Side-chain changes in an antibody Fv against a DUF7674 family protein

The target is a DUF7674 family protein from Lactococcus taiwanensis, or possibly one domain of it. The site is largely helical and mixes aromatic, aliphatic and charged side chains.

Target sequence: MINYDNANYVLINKFPKMREIYLEDEDYYEDLPYLFYESEFTPYIMKLIDTNSITQLKEVFEFIEKLLEMGDERLRTLVGVSVVESLFFENKFMENFEELSKLMGKHTLMEFHQCTDFKNRIENEQKK

Starting antibody Fv: VH: QVQLVQSGAEVQKPGASVKVSCKASGYTYTSLYINWVRQATGQGLEWMGWMILDNGATGYAQKFQGRVTLTRNTSISTAYMELTSLRSEDTAVYYCATPDSERLLRIQPFSYWGQGTLVTVSS VL: DIQLTQSPSSLSASVGDSVTITCRASQGISIFLAWYQQRPGKVPEVLIYAADLLQSGVPSRFSGSGSGTDFTLTISSLQPEDVATYYCQKRSVSLDTFGQGTRLEIK

Predicted complex (target, then binder):
């Protein structure tokens, strides 16, 4: 079962690089999935973008979609904040969004849409 | 308008624990993101951790991992910060603070702050 | 992990001066930086977020700039009520950090 309580283990079972990092400092990341996803998984995704690693990016976005679709509410919050929002405010990521969005499922696209809605609201408030 | 009201000042001995409450009101969100920040007299601000009031998800600063526990009682919209194994260096004003957002966003600042709770740890 | 270093640690300036406070991150933090003002005896209040966005209700003499590792807060036309300690903050879900503060005095 995929949920918040096993979020770190689901991630490290899927991605060998994440497992390597986790096991080097297991006590540091244990019970802190926000820390692990934000500080290690999201930078890993950005590195894949920097190296144009399309096959690995497909696996990443399939994994993200699975977490958002099948996870509990706490896991969806984790992914939405530590991964989706973090990526949304990375210029390098958003410059490639049109192409990257073709790798995303509907739950992932919905999370990015929420970030767009927030950005539009802020821009309207600044024009006042 | 969001308001955060904290429990009153505490005096504790070294080795004891303290539990500070933060009651939230005036919000229209389905979830509220309560952060805890402390400030020793004449010193800077130090972030301790955060909790999502609705679902109880938490994150802790590394320095406080193992000594701080964040909990909540959703029926009264109240967050709690418990700090254990107190030392004189833990003497500080403890604040709760929250972004003005219905979801946790890294870009949002801490727009609302509680009034602070002085915790004094002395022999 | 990511440290924020503010410069200067304190400064003294006259009413009407323009002052600049810097915040340097030990690693890149994109635009996830906020600035706070804490007047004596008061709780902190946000001035700037997302590096350069002015919080509603904050006077336009406050401005922010920067991205990545180097950020600045500028106060143009300093006023007597600007006596405070100013903090930068890295906004993160799991690793929020405050700078050590910059104390501003009016001479």
């Amino acid at each position: 079962m995929i949920n918040y309580d096993n979020a770190n283990y689901v991630l490290i079972n899927k991605f060998p690089k994440m497992r390597e990092i986790y096991l080097e400092d297991e006590d540091y990341y244990e019970d802190l999935p926000y820390l692990f996803y934000e500080s290690e998984f999201t930078p890993y995704i950005m590195k894949l973008i920097d190296t144009n690693s399309i096959t690995q990016l497909k696996e990443v976005f399939e994994f993200i979609e699975k977490l958002l679709e099948m996870g509990d509410e706490r896991l969806r919050t984790l992914v939405g904040v530590s991964v989706v929002e973090s990526l949304f405010f990375e210029n390098k990521f958003m410059e490639n969004f049109e192409e990257l969005s073709k790798l995303m499922g509907k739950h992932t696209l919905m999370e990015f849409h929420q970030c767009t809605d927030f950005k539009n609201r802020i821009e309207n408030e600044q024009k006042k | 308008q969001v308001q955060l009201v904290q429990s009153g000042a505490e005096v504790q001995k070294p080795g004891a624990s303290v539990k500070v409450s933060c009651k939230a009101s005036g919000y229209t969100y389905t979830s509220l993101y309560i952060n805890w920040v402390r400030q020793a007299t004449g010193q800077g601000l130090e972030w301790m951790g955060w909790m999502i009031l609705d679902n109880g998800a938490t994150g802790y600063a590394q320095k406080f991992q193992g000594r701080v526990t964040l909990t909540r009682n959703t029926s009264i919209s109240t967050a709690y910060m418990e700090l254990t194994s107190l030392r004189s260096e833990d003497t500080a004003v403890y604040y709760c603070a929250t972004p003005d957002s219905e979801r946790l966003l890294r870009i949002q600042p801490f727009s609302y702050w509680g009034q602070g709770t002085l915790v004094t740890v002395s022999s | 992990d990511i440290q924020l270093t503010q410069s200067p640690s304190s400064l003294s300036a006259s009413v009407g001066d323009s002052v600049t406070i810097t915040c340097r991150a030990s690693q890149g933090i994109s635009i996830f930086l906020a600035w706070y003002q804490q007047r004596p005896g008061k709780v902190p209040e946000v001035l700037i977020y997302a590096a350069d966005l002015l919080q509603s209700g904050v006077p336009s003499r406050f401005s922010g700039s920067g991205s990545g590792t180097d950020f600045t807060l500028t106060i143009s036309s300093l006023q007597p009520e600007d006596v405070a300690t100013y903090y930068c903050q890295k906004r993160s879900v799991s690793l929020d950090t405050f700078g050590q503060g910059t104390r501003l005095e009016i001479k």

All structures and binding outcomes here are predictions, with no experimental measurements behind them. Numbering is sequential along each chain, and numbered residues not marked heavy-chain or light-chain belong to the target. Each design is built on and compared with the template, the best design so far.

The first design, light-chain S92R, replaces a CDR-L3 serine that hydrogen-bonds to Glu38. Were the binder to adopt it, predicted binding would be about the same. The arginine forms a salt bridge with Glu90 instead, plausibly an even trade.

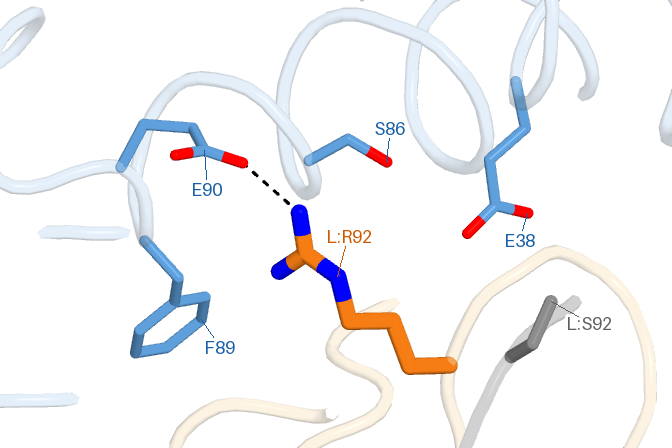
Light-chain S92R, old side chain gray and new orange, with target Glu38, Phe89 and Glu90 in blue. Only one of the repeated predictions is pictured each time, with dashes for its possible hydrogen bonds; only those that persist from model to model count as bonds in the text.

Light-chain L53F alters a CDR-L2 leucine that grazes Ile122. Modelled binding under this change is preserved, and the template stays. The ring lies against Ile122, Glu123 and Gln126, but the added contact apparently contributes little.

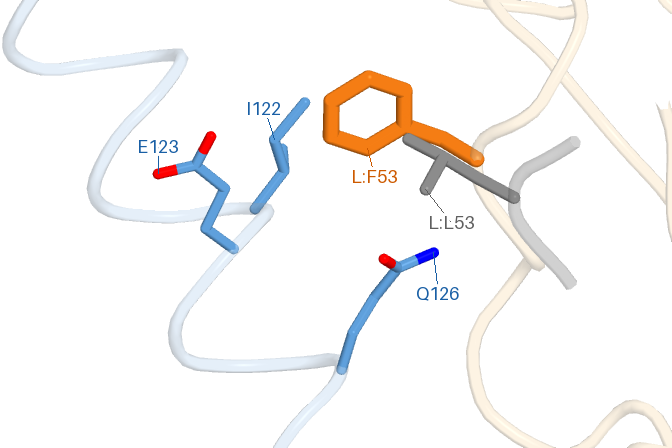
Light-chain L53F with target Ile122, Glu123 and Gln126.

Heavy-chain R103E reverses the charge of a CDR-H3 arginine that pairs with Glu111 and hydrogen-bonds to Gln114 and the Gly80 backbone. When it is applied, predicted binding strengthens greatly, and this design becomes the template. The glutamate rests on Phe118 and forms a salt bridge with Arg121, while heavy-chain Leu104 and Asn55 gain backbone hydrogen bonds to Glu85 and Arg74, respectively. Pairing with Arg121 probably seats the loop more favorably.

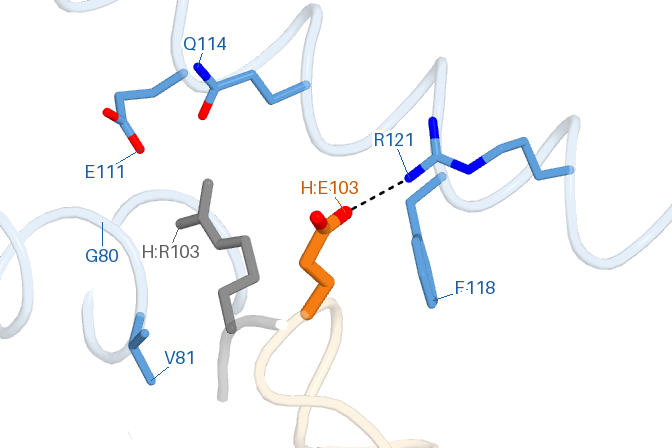
Heavy-chain R103E with target Glu111, Gln114, Phe118 and Arg121.

Heavy-chain Y33P replaces a CDR-H1 tyrosine in marginal contact with Thr77 and Val81. It would seem to leave computed affinity lower. The proline makes no lasting contact, and heavy-chain Arg106 loses its salt bridge with Glu85, suggesting that the tyrosine helps support CDR-H3.

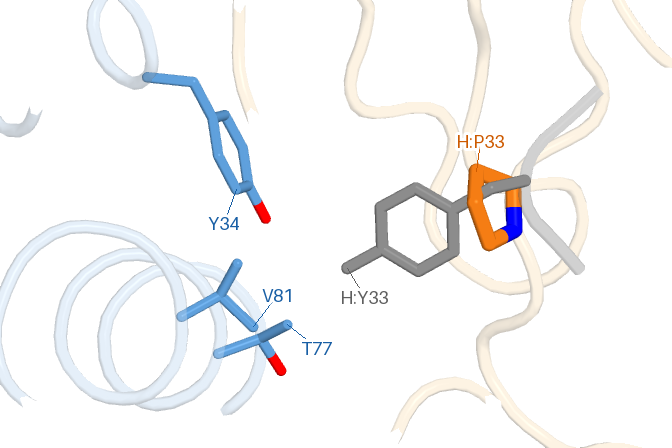
Heavy-chain Y33P with target Tyr34, Thr77 and Val81.

Heavy-chain N55Y/light-chain L54K changes a CDR-H2 asparagine and a CDR-L2 leucine whose backbones bond to Arg74 and Gln126, respectively. Against the template, the pair likely ties on predicted binding, and it is not kept. Both backbone bonds survive, and the tyrosine adds contacts with Glu73 and Thr77. Losses elsewhere, at Tyr28 and Gln126, may offset these gains.

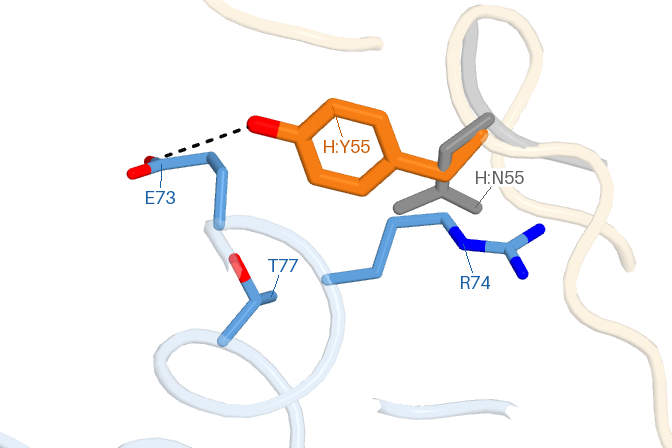
Heavy-chain N55Y with target Glu73, Arg74 and Thr77.

Heavy-chain A57V/L104Y replaces a CDR-H2 alanine touching Tyr4 and Tyr34, and a CDR-H3 leucine nestled among Glu85, Phe88, Phe89, Cys115, Phe118 and Lys119. The pair is expected to lower affinity sharply. The valine additionally reaches Arg74, but the tyrosine turns toward Gln114, giving up Phe88, Phe89, Lys119 and the backbone bond to Glu85. The pocket may not accommodate a large, polar-tipped ring, although neither change is tested alone.

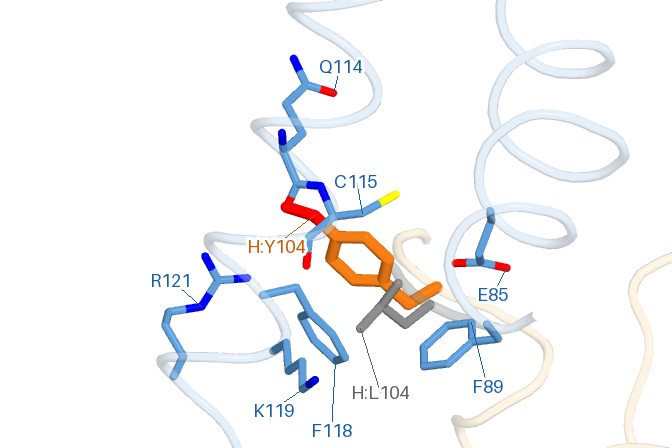
Heavy-chain L104Y with target Glu85, Gln114, Cys115 and Phe118.

Heavy-chain S101L/I107R alters two CDR-H3 residues, a serine against Phe118 and an isoleucine against Phe89. Were the binder to take on both, the predicted result would be a large loss of binding. The complex cannot be placed reliably, so no contacts explain the loss. Crowding by the leucine or a charge beside Phe89 could contribute.

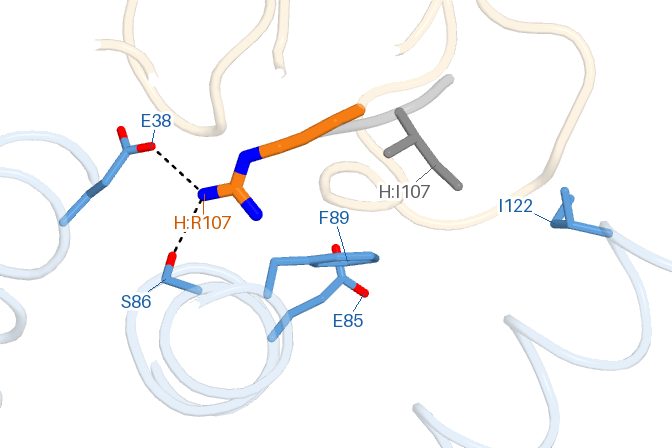
Heavy-chain I107R with target Glu85, Ser86 and Phe89.

Heavy-chain I107T changes only that isoleucine on Phe89. Computed binding under this change is impaired. Threonine still touches the ring, but its smaller, more polar side chain is probably a poorer partner for an aromatic surface.

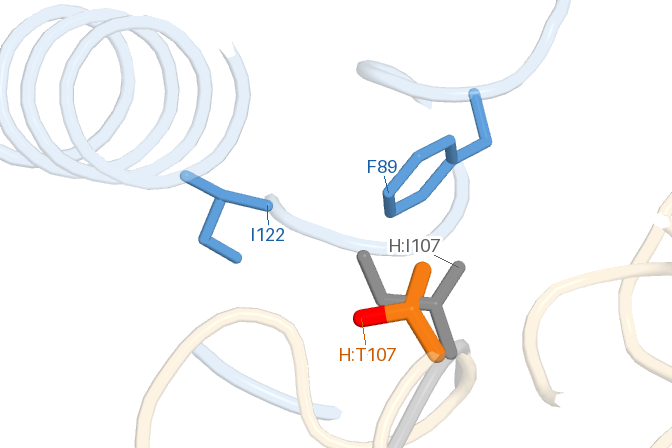
Heavy-chain I107T with target Phe89 and Ile122.

Heavy-chain L104R/I107V replaces the pocket leucine and the same isoleucine, both of which touch Phe89. When the pair is applied, binding is expected to weaken greatly. The valine keeps Phe89 and adds Phe118, while the arginine leaves Phe88 and Phe89 and pairs with Glu111. That salt bridge may be poor compensation for hydrophobic packing, though the valine could share responsibility.

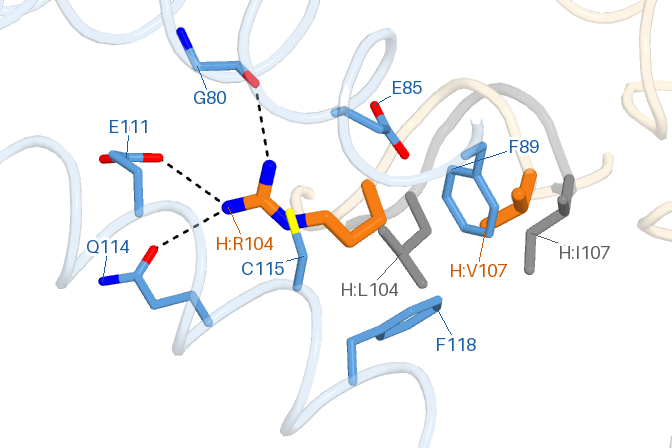
Heavy-chain L104R/I107V with target Glu85, Phe89, Glu111 and Phe118.

Heavy-chain E103N/L105W changes the glutamate paired with Arg121 and a CDR-H3 leucine resting on Val81. Together they would seem to leave predicted affinity much lower. The tryptophan extends to Tyr34 and Thr77, but the asparagine has no salt bridge and heavy-chain Leu104 loses Phe88. The missing charge, the added bulk or both may be responsible.

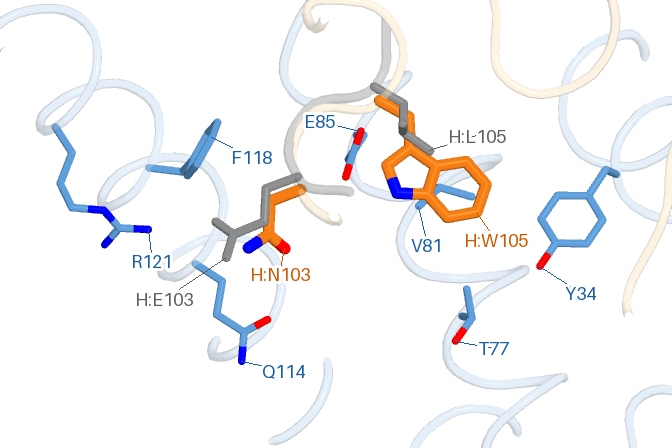
Heavy-chain E103N/L105W with target Tyr34, Val81, Phe118 and Arg121.

Light-chain F32Y adds a hydroxyl to a CDR-L1 ring lying against Phe89. Against the template, it likely loses on modelled binding by a wide margin. The tyrosine still meets Phe89, so the contacts do not explain the result. Burying an unpaired hydroxyl is one possible cost.

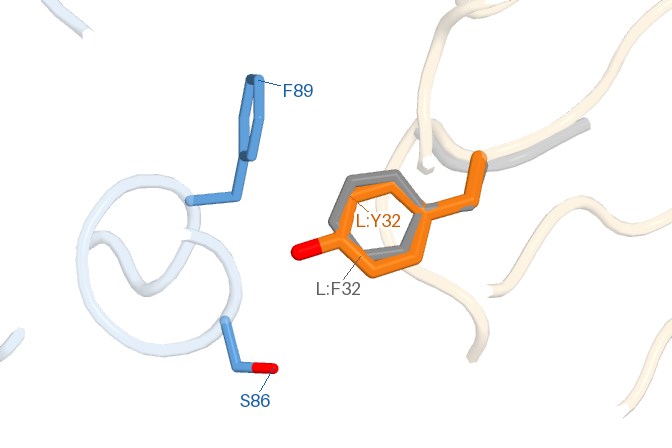
Light-chain F32Y with target Ser86 and Phe89.

Heavy-chain N55F/L104F replaces the asparagine bonded to Arg74 and the leucine lodged among Phe88, Phe89 and Phe118. This design is expected to lower affinity. The first ring touches Glu73, Arg74 and Thr77, and the second keeps the pocket contacts and adds Ile122. However, backbone bonds to Arg74 and Glu85 disappear, suggesting that the extra bulk displaces the loops.

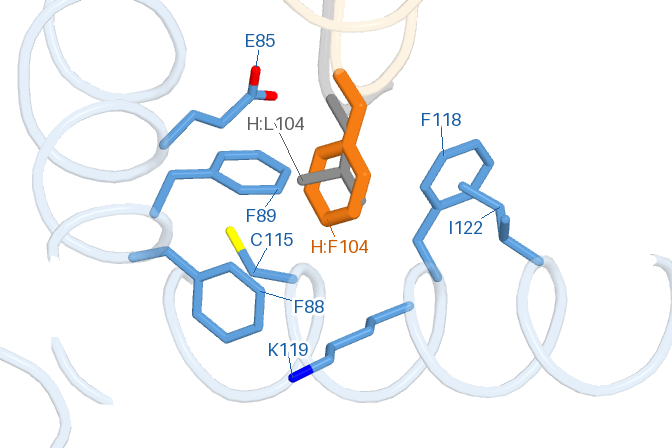
Heavy-chain L104F with target Glu85, Phe88, Phe89, Phe118 and Ile122.

Heavy-chain E103Y replaces the glutamate that contacts Phe118 and Arg121. Were the binder to carry it, the predicted result would be a loss of binding. The tyrosine lies against Gln114 and Arg121 without a salt bridge, and the binder shifts, shedding CDR-H2 contacts with Tyr4, Tyr34 and Arg74. This supports a preference for negative charge here.

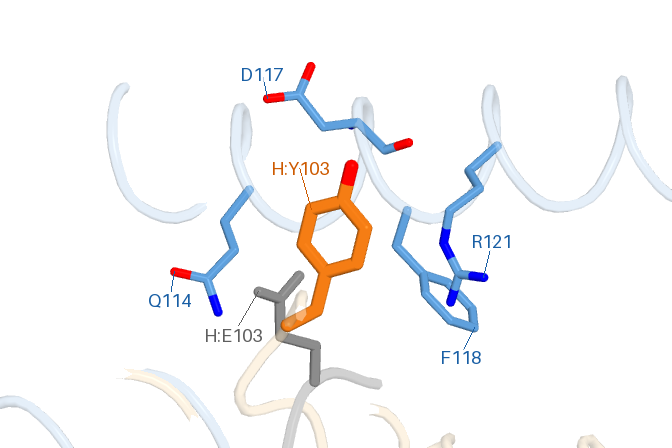
Heavy-chain E103Y with target Gln114, Phe118 and Arg121.

Heavy-chain R106H/light-chain S94H changes a CDR-H3 arginine that forms salt bridges with Glu38 and Glu85, and a CDR-L3 serine that contacts Tyr34, Leu35 and Glu38. Predicted binding under the pair is improved, and both changes enter the template. The heavy-chain histidine hydrogen-bonds to Glu38, Glu85 and Ser86 while touching Val81 and Phe89. The light-chain histidine retains Tyr34 and Leu35 and bonds to Glu38 and Ser39. Rings that both pack and hydrogen-bond may suit this acidic patch, but their separate contributions are unknown.

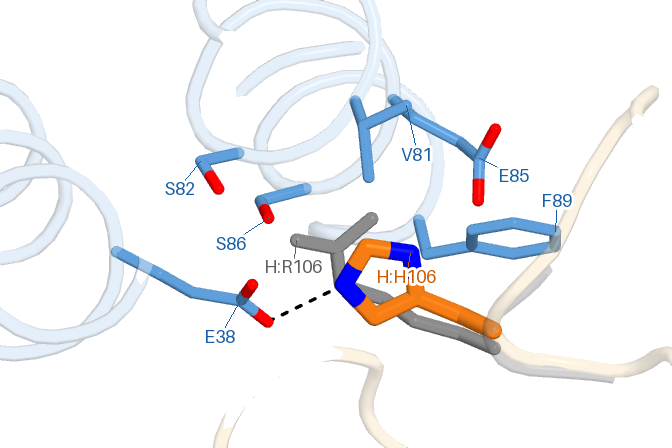
Heavy-chain R106H with target Glu38, Val81, Glu85, Ser86 and Phe89.

Light-chain S30N lengthens a CDR-L1 serine that now only brushes Phe89. When it is applied, computed binding should strengthen, and the change is carried forward. The asparagine hydrogen-bonds to the Phe89 backbone, probably because its amide reaches farther than the hydroxyl.

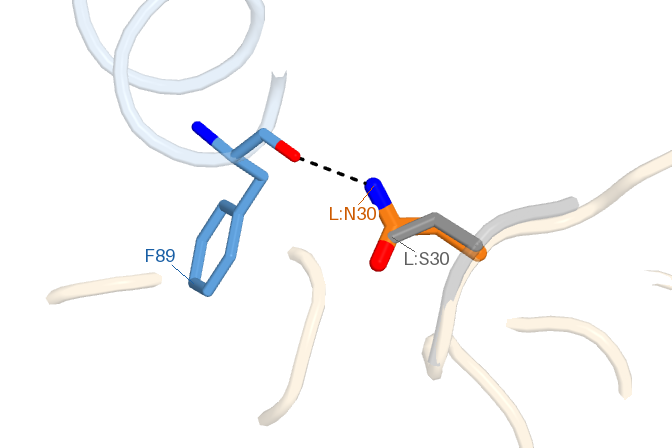
Light-chain S30N with target Phe89.

Heavy-chain W50D replaces a CDR-H2 tryptophan resting against Tyr34. It would seem to leave predicted affinity far lower. The aspartate finds no stable partner and the binder shifts, with heavy-chain Glu103 leaving Phe118 and heavy-chain Leu104 losing its backbone bond to Glu85. The indole probably helps fix the orientation of the whole Fv.

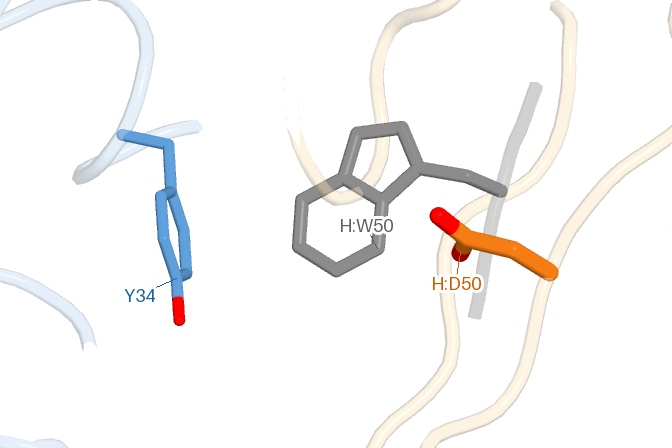
Heavy-chain W50D with target Tyr34.

The best design overall carries heavy-chain R103E/R106H and light-chain S30N/S94H. It is predicted to bind far better than the starting Fv, and its interface is modelled with confidence.

Final sequence: VH: QVQLVQSGAEVQKPGASVKVSCKASGYTYTSLYINWVRQATGQGLEWMGWMILDNGATGYAQKFQGRVTLTRNTSISTAYMELTSLRSEDTAVYYCATPDSEELLHIQPFSYWGQGTLVTVSS VL: DIQLTQSPSSLSASVGDSVTITCRASQGINIFLAWYQQRPGKVPEVLIYAADLLQSGVPSRFSGSGSGTDFTLTISSLQPEDVATYYCQKRSVHLDTFGQGTRLEIK

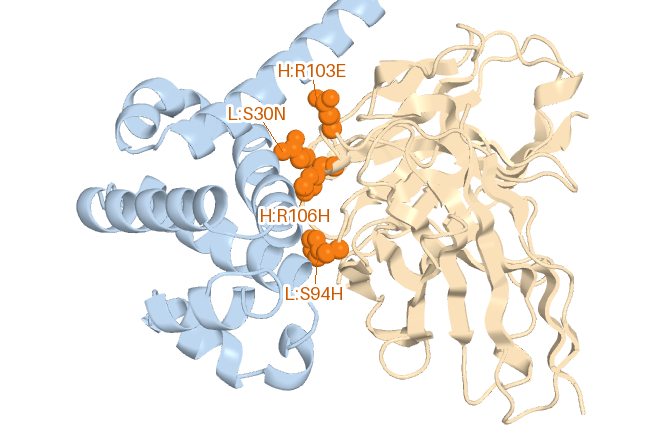
The final complex, with the target pale blue, the binder pale orange and side chains that differ from the start as orange spheres.

Against this target, the predictions favor an interface centered on CDR-H3. In the heavy chain, they favor glutamate at 103 to pair with Arg121, leucine at 104 in the pocket lined by Phe88, Phe89 and Phe118, and hydrophobic isoleucine at 107 against Phe89. Heavy-chain Leu105 covers Val81, and the backbone of heavy-chain residues 104 to 106 bonds to Glu85. Histidines at heavy-chain 106 and light-chain 94, assessed only together, suit the polar patch around Glu38. On the flanks, the predictions favor heavy-chain Trp50 on Tyr34, light-chain Phe32 on Phe89 and light-chain Asn30 at the Phe89 backbone.

They disfavor removing the negative charge at heavy-chain 103, adding polarity at heavy-chain 50, heavy-chain 107 or light-chain 32, and placing proline at heavy-chain 33. Every design with a larger residue at heavy-chain 104 also fares worse, though each carries a second change. Designs that add aromatic contact at heavy-chain 55 or light-chain 53 bring no predicted gain.